Student: I'd like to understand a binding site that sets two demands at once. Much of it is greasy, with an aromatic ring, valines and prolines, which favors close, water-excluding contact. Yet it is mostly loop, so polar backbone groups and a few polar side chains lie among the greasy ones and need partners too. The target is a cupin type-1 domain-containing protein from Betaproteobacteria, and the binder is a 70-residue minibinder.
Target sequence: METKLRVLSLAKKYFAVAILGFASAHAYAQATAKDFVIVKPDQVVWTDASAGVKTAFLYGDPNKPGMYVVRNIFPEGIMSSPHFHTQDRFVTVIKGTWYAGTDASWDPATTVGLPAGSMMFHPAGVVHFDGAMKGPTEIQISGMGPVSTTPVYPDAPRFGNPRKLN
Starting binder: MSEESREKRRQLYLKAARDMLEQIKARGGDVEAEMDEMRERFLRTMREAGFDEEALAELVRLVERAKASA

The two are predicted to dock like this:
């Protein structure tokens, strides 16, 4: 009974999606027709994340298949804690200096400073931590979704003032 | 770290490993070489984070099953 109910429930979902698909196919064709996307600096829409980090989604959705472009502004002294991503991605430094660590220490002394104009490629599964030190730093991240972020130390904050963890 | 937090972290890592393996397959990469490289990265990361031997062995089994089904 449970298996039959799950199959019937799934069939109802796909039937509803098919009905929505007729109406959504008209809207889908319009929404998926590619066009130029232009975002000037004063058109960026910022939202708040934790620890004063700001995030903006410029293109696509990192939680869905397809290309995405995201920007973050990190306040002075704020860094991500050690983590990795499940897909490759590029980080481009837009303004300020980005400090990148390539281990699980969360120790700012181990980082390399990347001035505006720098690029860093982050392979999937490679542990890193990064952020701002003096003054705020703006970065742009691009890659292919879906992508998720996995903390090395889930009890550490996602963003915060770094402290040596290992 | 509490036992609950250790188990949660274990499940997060295994989920990430499954997702990465699926993504390697989906883009048509060199499945065996890329899975072996991913395994080495995760083993290093898990050891540095203090995972026990059972968690390390579970990752290895996950990767080997994925390679056999590719």
């Amino acid at each position: 009974m449970e298996t039959k109910l799950r199959v019937l429930s799934l069939a109802k979902k796909y039937f509803a999606v098919a009905i929505l698909g007729f109406a959504s196919a008209h809207a889908y064709a319009q929404a998926t027709a590619k066009d130029f996307v232009i975002v000037k600096p004063d058109q960026v829409v910022w939202t708040d994340a934790s620890a004063g980090v700001k995030t903006a989604f410029l293109y696509g959705d990192p939680n869905k298949p397809g290309m995405y472009v995201v920007r973050n502004i990190f306040p002075e002294g704020i860094m991500s804690s050690p983590h990795f991503h499940t897909q490759d991605r590029f980080v481009t430094v837009i303004k300020g200096t980005w400090y990148a660590g390539t281990d699980a220490s969360w120790d700012p002394a181990t980082t390399v400073g990347l001035p505006a104009g720098s690029m860093m490629f982050h392979p999937a599964g490679v542990v890193h931590f990064d952020g701002a030190m003096k003054g705020p730093t703006e970065i742009q991240i691009s890659g292919m979704g879906p992508v998720s972020t996995t903390p090395v130390y889930p009890d550490a904050p996602r963003f915060g003032n770094p402290r040596k963890l290992n | 770290m509490s036992e609950e937090s250790r188990e949660k972290r274990r499940q997060l890592y295994l989920k990430a490993a499954r997702d990465m393996l699926e993504q390697i397959k989906a883009r048509g990469g060199d499945v065996e070489a890329e899975m072996d490289e991913m395994r080495e990265r995760f083993l290093r990361t898990m050891r540095e984070a203090g995972f026990d031997e059972e968690a390390l062995a579970e990752l290895v089994r996950l990767v080997e099953r994925a390679k056999a089904s590719a």

Tutor: Everything we discuss here, structures and outcomes alike, is computed; no assay stands behind it, and whether any design really binds is unknown. In the starting model, two binder helices cover the site. On helix 1, Y13 and A16 meet the target's F84, M20 sits against T86, A124 and G125, and R9 and Q23 each combine packing with an H-bond to target backbone. On helix 2, R41 does the same near V126, while F42 meets F84 and T45 meets V127. This design is our first baseline.

Student: Trial 1 is the mutation A to E at position 16. How does it stack up against the baseline on binding?

Tutor: Far behind it, by prediction. A16, on helix 1, rests against the target's F84. With E16 the model offers no reliable placement, so there are no new contacts to read. A charged, bulkier side chain probably suits an aromatic neighbor poorly. The baseline stays.

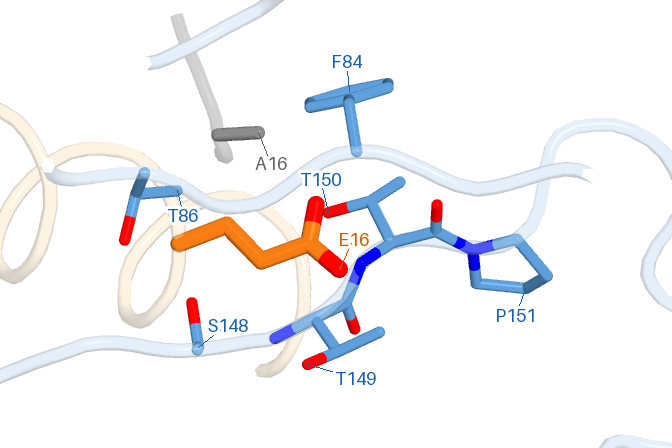
Trial 1, A to E at position 16: old binder side chain in gray, new one in orange, target residues F84, T86, S148, T149, T150 and P151 in blue, with the variant laid onto the earlier pose. Throughout, dashed lines are the polar contacts of just the one model drawn; the discussion ignores those that don't recur across predictions.

Student: Trial 2 is R to K at position 9. Is it a favorable change for binding the target?

Tutor: No, it is predicted to be unfavorable. R9, on helix 1, H-bonds to the backbone of the target's V152 and packs against P154. K9 keeps the H-bond but loses the proline, and a new H-bond from binder R27 to target Q87 doesn't make up for it. Lysine's positive charge is the same, so the lost packing is the likelier reason. R9 stays.

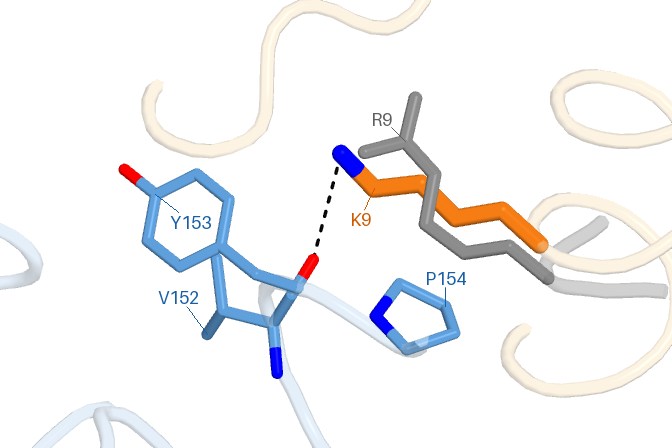
Trial 2, R to K at position 9, beside target residues V152, Y153 and P154.

Student: Trial 3 pairs L to R at position 12 with A to L at position 49. Could the pair cost the binder some of its grip?

Tutor: Yes, the predicted grip loosens greatly. In the baseline, L12 on helix 1 only grazes the target's T150, and A49 on helix 2 only grazes V152. Neither new side chain gets a dependable placement. A charged arginine in greasy surroundings is a plausible culprit, but this trial can't separate the two mutations. Neither is kept.

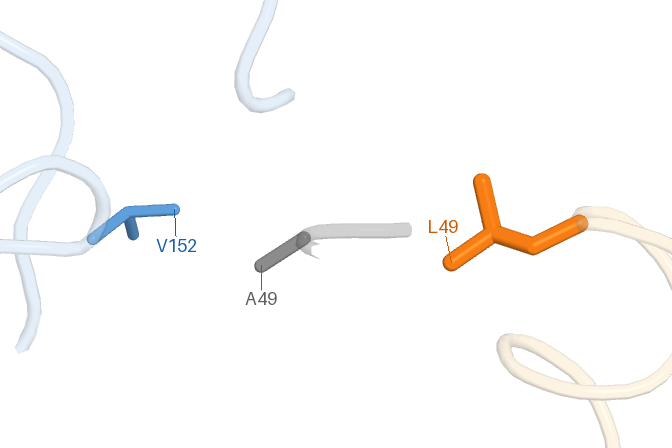
Trial 3, showing A to L at position 49 near target residue V152, with the variant laid onto the earlier pose.

Student: Trial 4 is Q to N at position 23. How would you describe its impact on binding?

Tutor: Positive, most likely. Q23, on helix 1, packs on the target's Q87 and H-bonds to the backbone of P146. N23 keeps both and adds an H-bond to the backbone of T86. The shorter amide seems to serve this polar edge more fully. N23 joins the baseline.

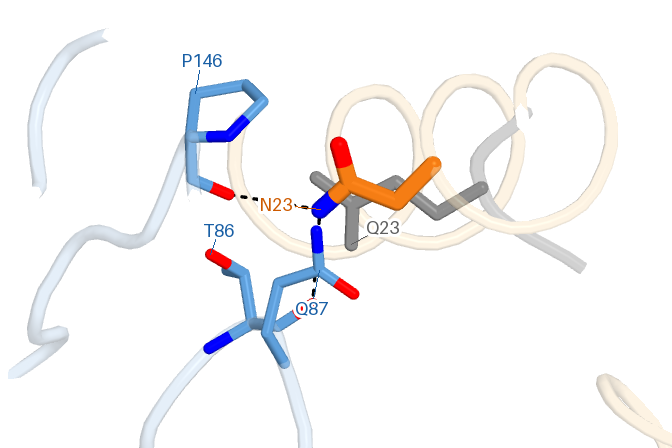
Trial 4, Q to N at position 23, with target residues T86, Q87 and P146.

Student: Trial 5 tests A to L at position 49 alone. Does the binder attach better than before?

Tutor: Yes, it is predicted to attach better. In this baseline A49 touches the target's A104; L49 packs on V152 instead, and binder L12 now reaches P154. There are losses too: Y13 leaves V152, and F42 and T45 leave V127. A larger greasy side chain against a valine is the probable gain. It also makes L to R at position 12 the likelier cause of trial 3's failure. L49 is carried forward.

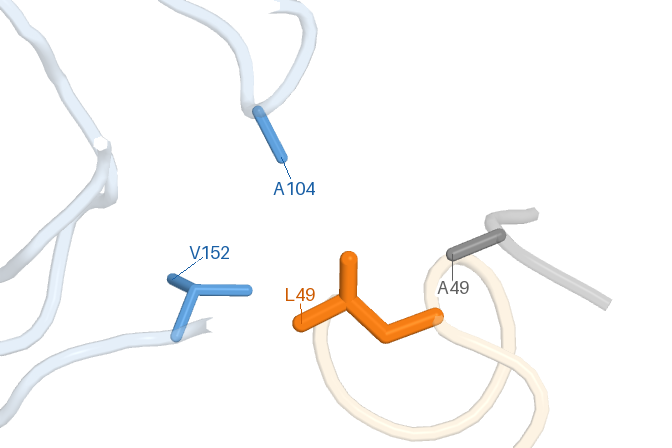
Trial 5, A to L at position 49, with target residues A104 and V152 and the old binder laid onto the new pose.

Student: Trial 6 is R to E at position 41. Is predicted binding increased, decreased or unchanged?

Tutor: Decreased. R41, on helix 2, H-bonds to the backbone of the target's A124 and packs on V126. E41 keeps only the packing. Elsewhere, L49 gains Y153 while M1 loses it. The missing H-bond is the simplest explanation. R41 stays.

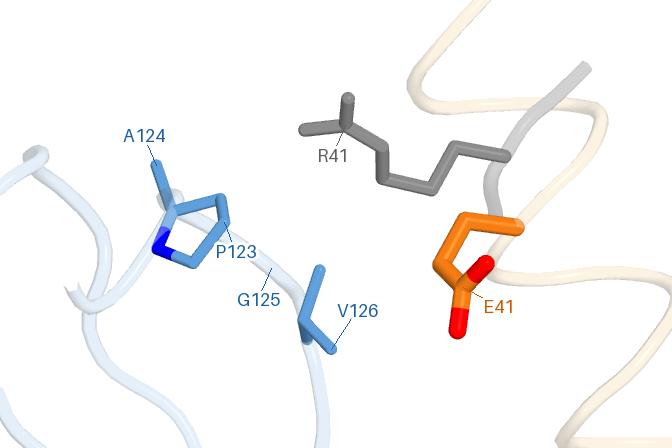
Trial 6, R to E at position 41, near target residues P123, A124, G125 and V126.

Student: Trial 7 returns to position 9, with R to Y. How does it compare with the baseline?

Tutor: Well behind it, in the model's estimate. R9 now packs on both V152 and P154 of the target; Y9 holds only P154. N23 gains an H-bond to the backbone of P146, and L49 replaces M1 on Y153. An aromatic ring can suit a proline, but here it seems not to repay the loss at V152. R9 stays.

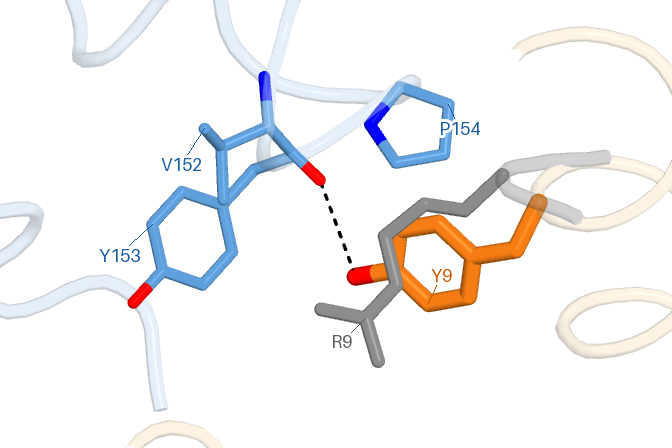
Trial 7, R to Y at position 9, with target residues V152, Y153 and P154.

Student: Trial 8 combines M to I at position 1 with S to T at position 5. Is that favorable?

Tutor: No, strongly unfavorable by prediction. M1, in the loop before helix 1, packs on the target's Y153, and S5, at the start of that helix, H-bonds to D155. I1 has no lasting contact, and T5 hardly meets D155. Both ends of this small patch weaken, so the blame can't be divided. Neither mutation is kept.

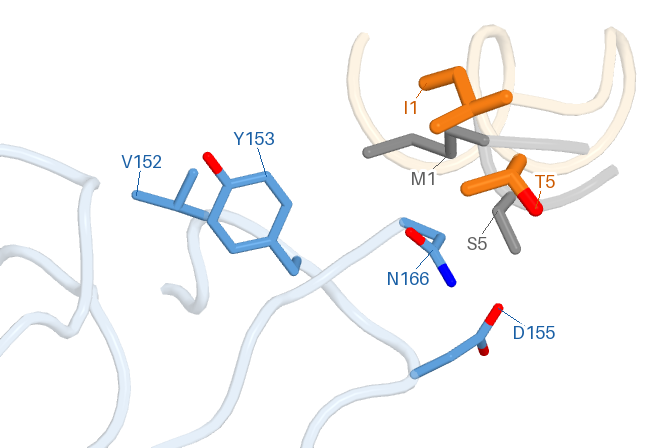
Trial 8, M to I at position 1 and S to T at position 5, near target residues V152, Y153, D155 and N166.

Student: Trial 9 joins M to L at position 1 with N to Q at position 23. Could that cost the binder some grip?

Tutor: Yes, a great deal, according to the prediction. L1 scarcely meets the target's Y153. Q23 H-bonds to the side chain of Q87 and packs on P146, but gives up the H-bond to the backbone of T86, and D19 also leaves T86. That fits trial 4, where asparagine does better than glutamine, though the change at position 1 may contribute. M1 and N23 stay.

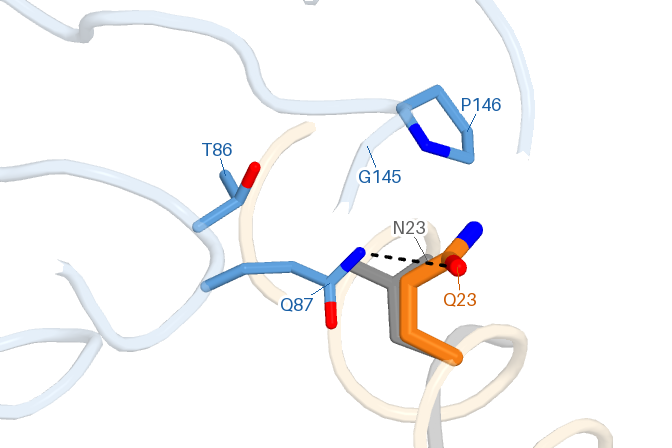
Trial 9, showing N to Q at position 23 with target residues T86, Q87, G145 and P146.

Student: Trial 10 is R to L at position 9. What is its likely impact?

Tutor: Negative, most likely, and large. L9 still packs on the target's P154 but not V152, while K8 and L12 both lose P154. L49 takes over Y153 from M1. A greasy side chain alone doesn't seem to replace arginine here. R9 stays.

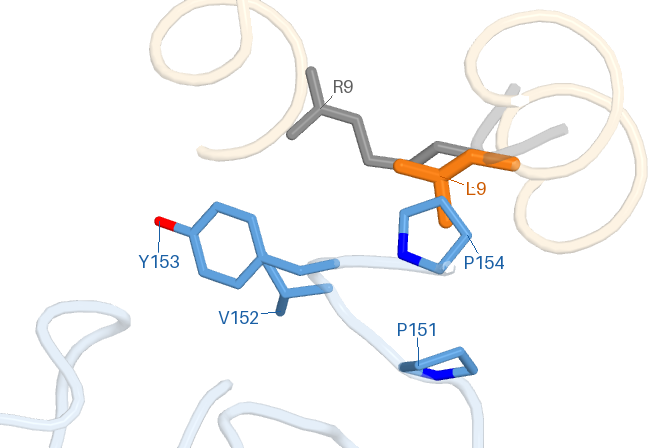
Trial 10, R to L at position 9, with target residues P151, V152, Y153 and P154.

Student: Trial 11 is S to N at position 5. Does the binder attach better?

Tutor: No, much less well, as modelled. Yet N5 keeps the H-bond that S5 makes to the target's D155, so the listed contacts don't explain the drop. S5 stays.

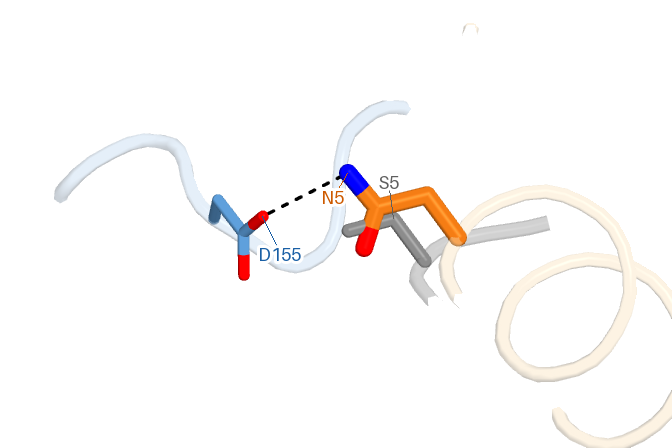
Trial 11, S to N at position 5, facing target residue D155.

Student: Trial 12 is M to E at position 20. Increased, decreased or unchanged?

Tutor: Decreased, sharply, by prediction. M20, on helix 1, packs on the target's T86, A124 and G125. E20 has no placement worth trusting. Putting a charge where a greasy side chain sits is the likely trouble. M20 stays.

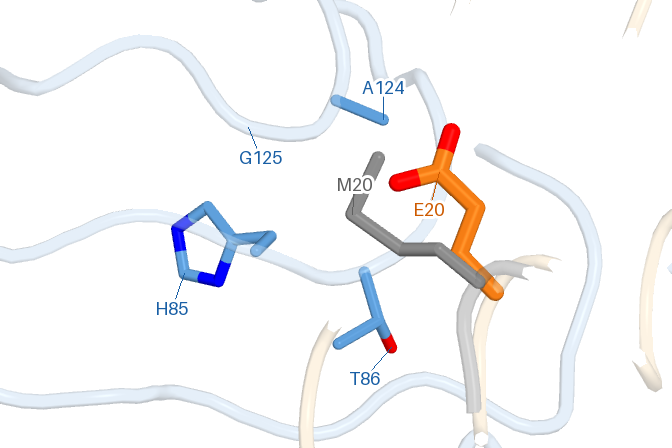
Trial 12, M to E at position 20, near target residues H85, T86, A124 and G125.

Student: Trial 13 pairs Y to F at position 13 with F to M at position 42. How does it stack up?

Tutor: Ahead of the baseline, by prediction. Y13 touches only the target's F84, whereas F13 packs on F84, T150 and V152. M42 keeps F42's contact with F84, and R9 gains an H-bond to the backbone of V152. Losing tyrosine's polar hydroxyl may suit this greasy patch, but the mutations come together, so neither earns the credit alone. Both enter the baseline.

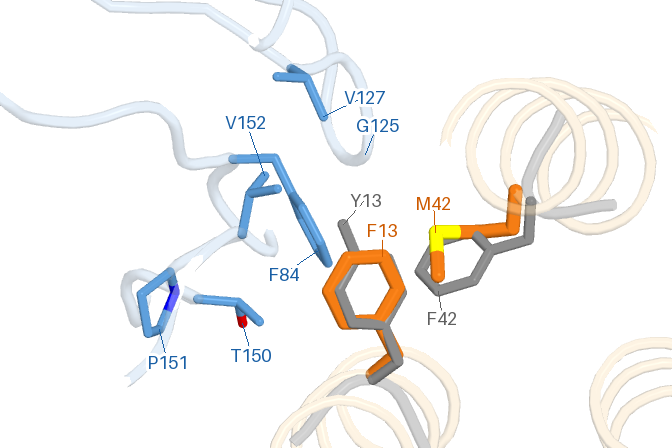
Trial 13, Y to F at position 13 and F to M at position 42, with target residues F84, G125, V127, T150, P151 and V152.

Student: Trial 14 is E to Q at position 48. Is it favorable?

Tutor: Neutral, as predicted. This helix 2 residue has no lasting target contact before or after, so removing its charge changes little at the interface. E48 stays.

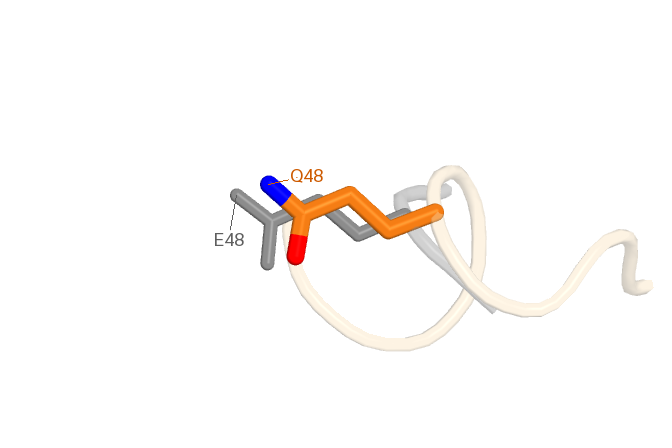
Trial 14, E to Q at position 48, with no target residue close enough to be drawn.

Student: Trial 15 is R to Q at position 9. Could it loosen the grip?

Tutor: Yes, by a wide margin in the prediction. Q9 keeps the H-bond to the backbone of the target's V152 and the packing on P154, but no longer packs on V152 itself. L12 leaves P154, and N23 and R27 lose their H-bonds to Q87. Glutamine's shorter, uncharged side chain probably covers less. R9 stays.

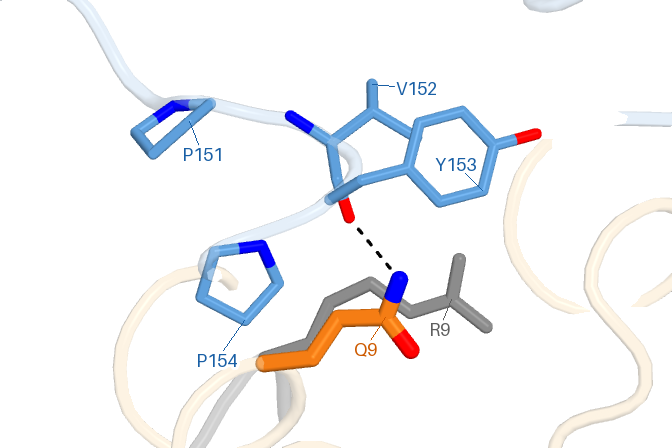
Trial 15, R to Q at position 9, with target residues P151, V152, Y153 and P154.

Student: Trial 16 combines M to K at position 20 with N to E at position 23. What is the impact?

Tutor: Negative, most likely, and severe. Neither new side chain has a credible placement, so M20's packing and N23's H-bonds to the target's T86 backbone and Q87 have no visible replacement. Two charges entering a close-packed stretch may be the reason, but their shares can't be separated. M20 and N23 stay.

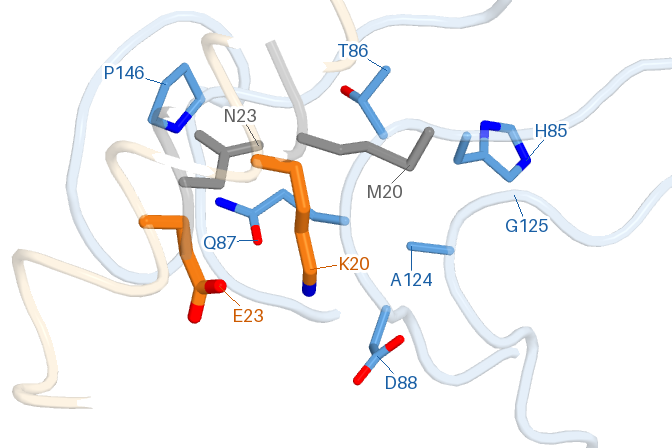
Trial 16, M to K at position 20 and N to E at position 23, near target residues H85, T86, Q87, D88, A124, G125 and P146, with the variant laid onto the earlier pose.

Student: Trial 17 is E to I at position 32. Does the binder attach better?

Tutor: No, less well, by prediction. Position 32, on helix 2, has no lasting target contact with either residue, so the contacts don't explain the decline. E32 stays.

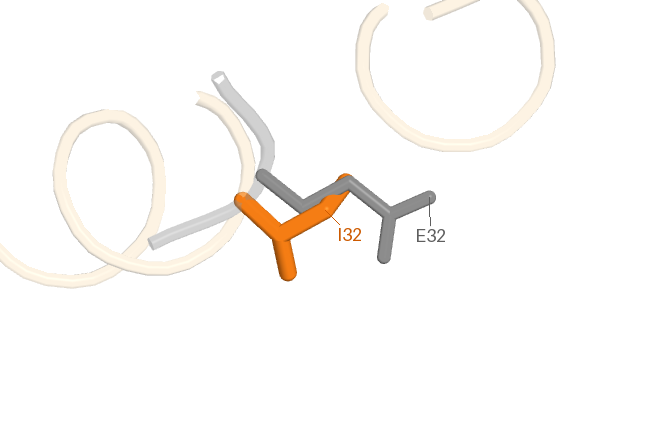
Trial 17, E to I at position 32, with no target residue close enough to be drawn.

Student: So which design is the overall best?

Tutor: The trial 13 design, carrying N23, L49, F13 and M42. It is predicted to bind far better than the starting design.
Final binder: MSEESREKRRQLFLKAARDMLENIKARGGDVEAEMDEMRERMLRTMRELGFDEEALAELVRLVERAKASA

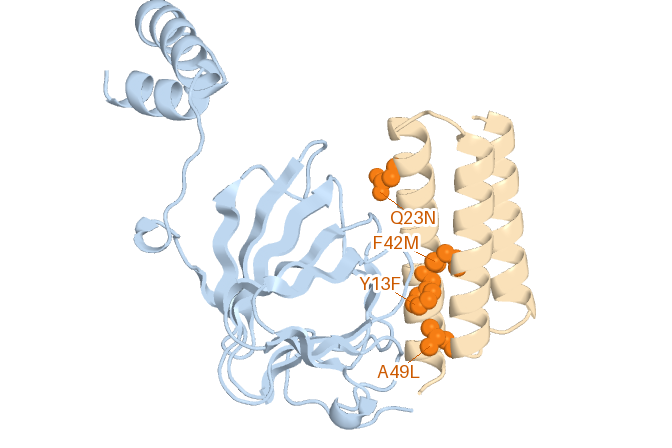
The whole final complex, with the target in pale blue, the binder in pale orange and the side chains that differ from the start as orange spheres.

Student: What, then, does this target want from a binder?

Tutor: The predictions favor greasy side chains over the target's F84, T150, V152 and prolines: F13 and M42, tested only as a pair, L49, and probably L12. A16 should stay small and uncharged, and M20 greasy; glutamate fails at both.

Arginine is favored at position 9, where lysine, tyrosine, leucine and glutamine all fall short. Each loses packing on V152 or P154, so an H-bond or a greasy contact alone doesn't seem enough. R41 is favored over glutamate, and N23 over glutamine, for reaching target backbone. S5 is best left alone, though its contacts don't fully say why, and M1 has been changed only alongside other mutations, so its own worth is unsettled.

Above all, avoid placing charge in the packed center. And don't assume that positions away from the interface are free: E48 tolerates glutamine, but isoleucine at position 32 is predicted to hurt.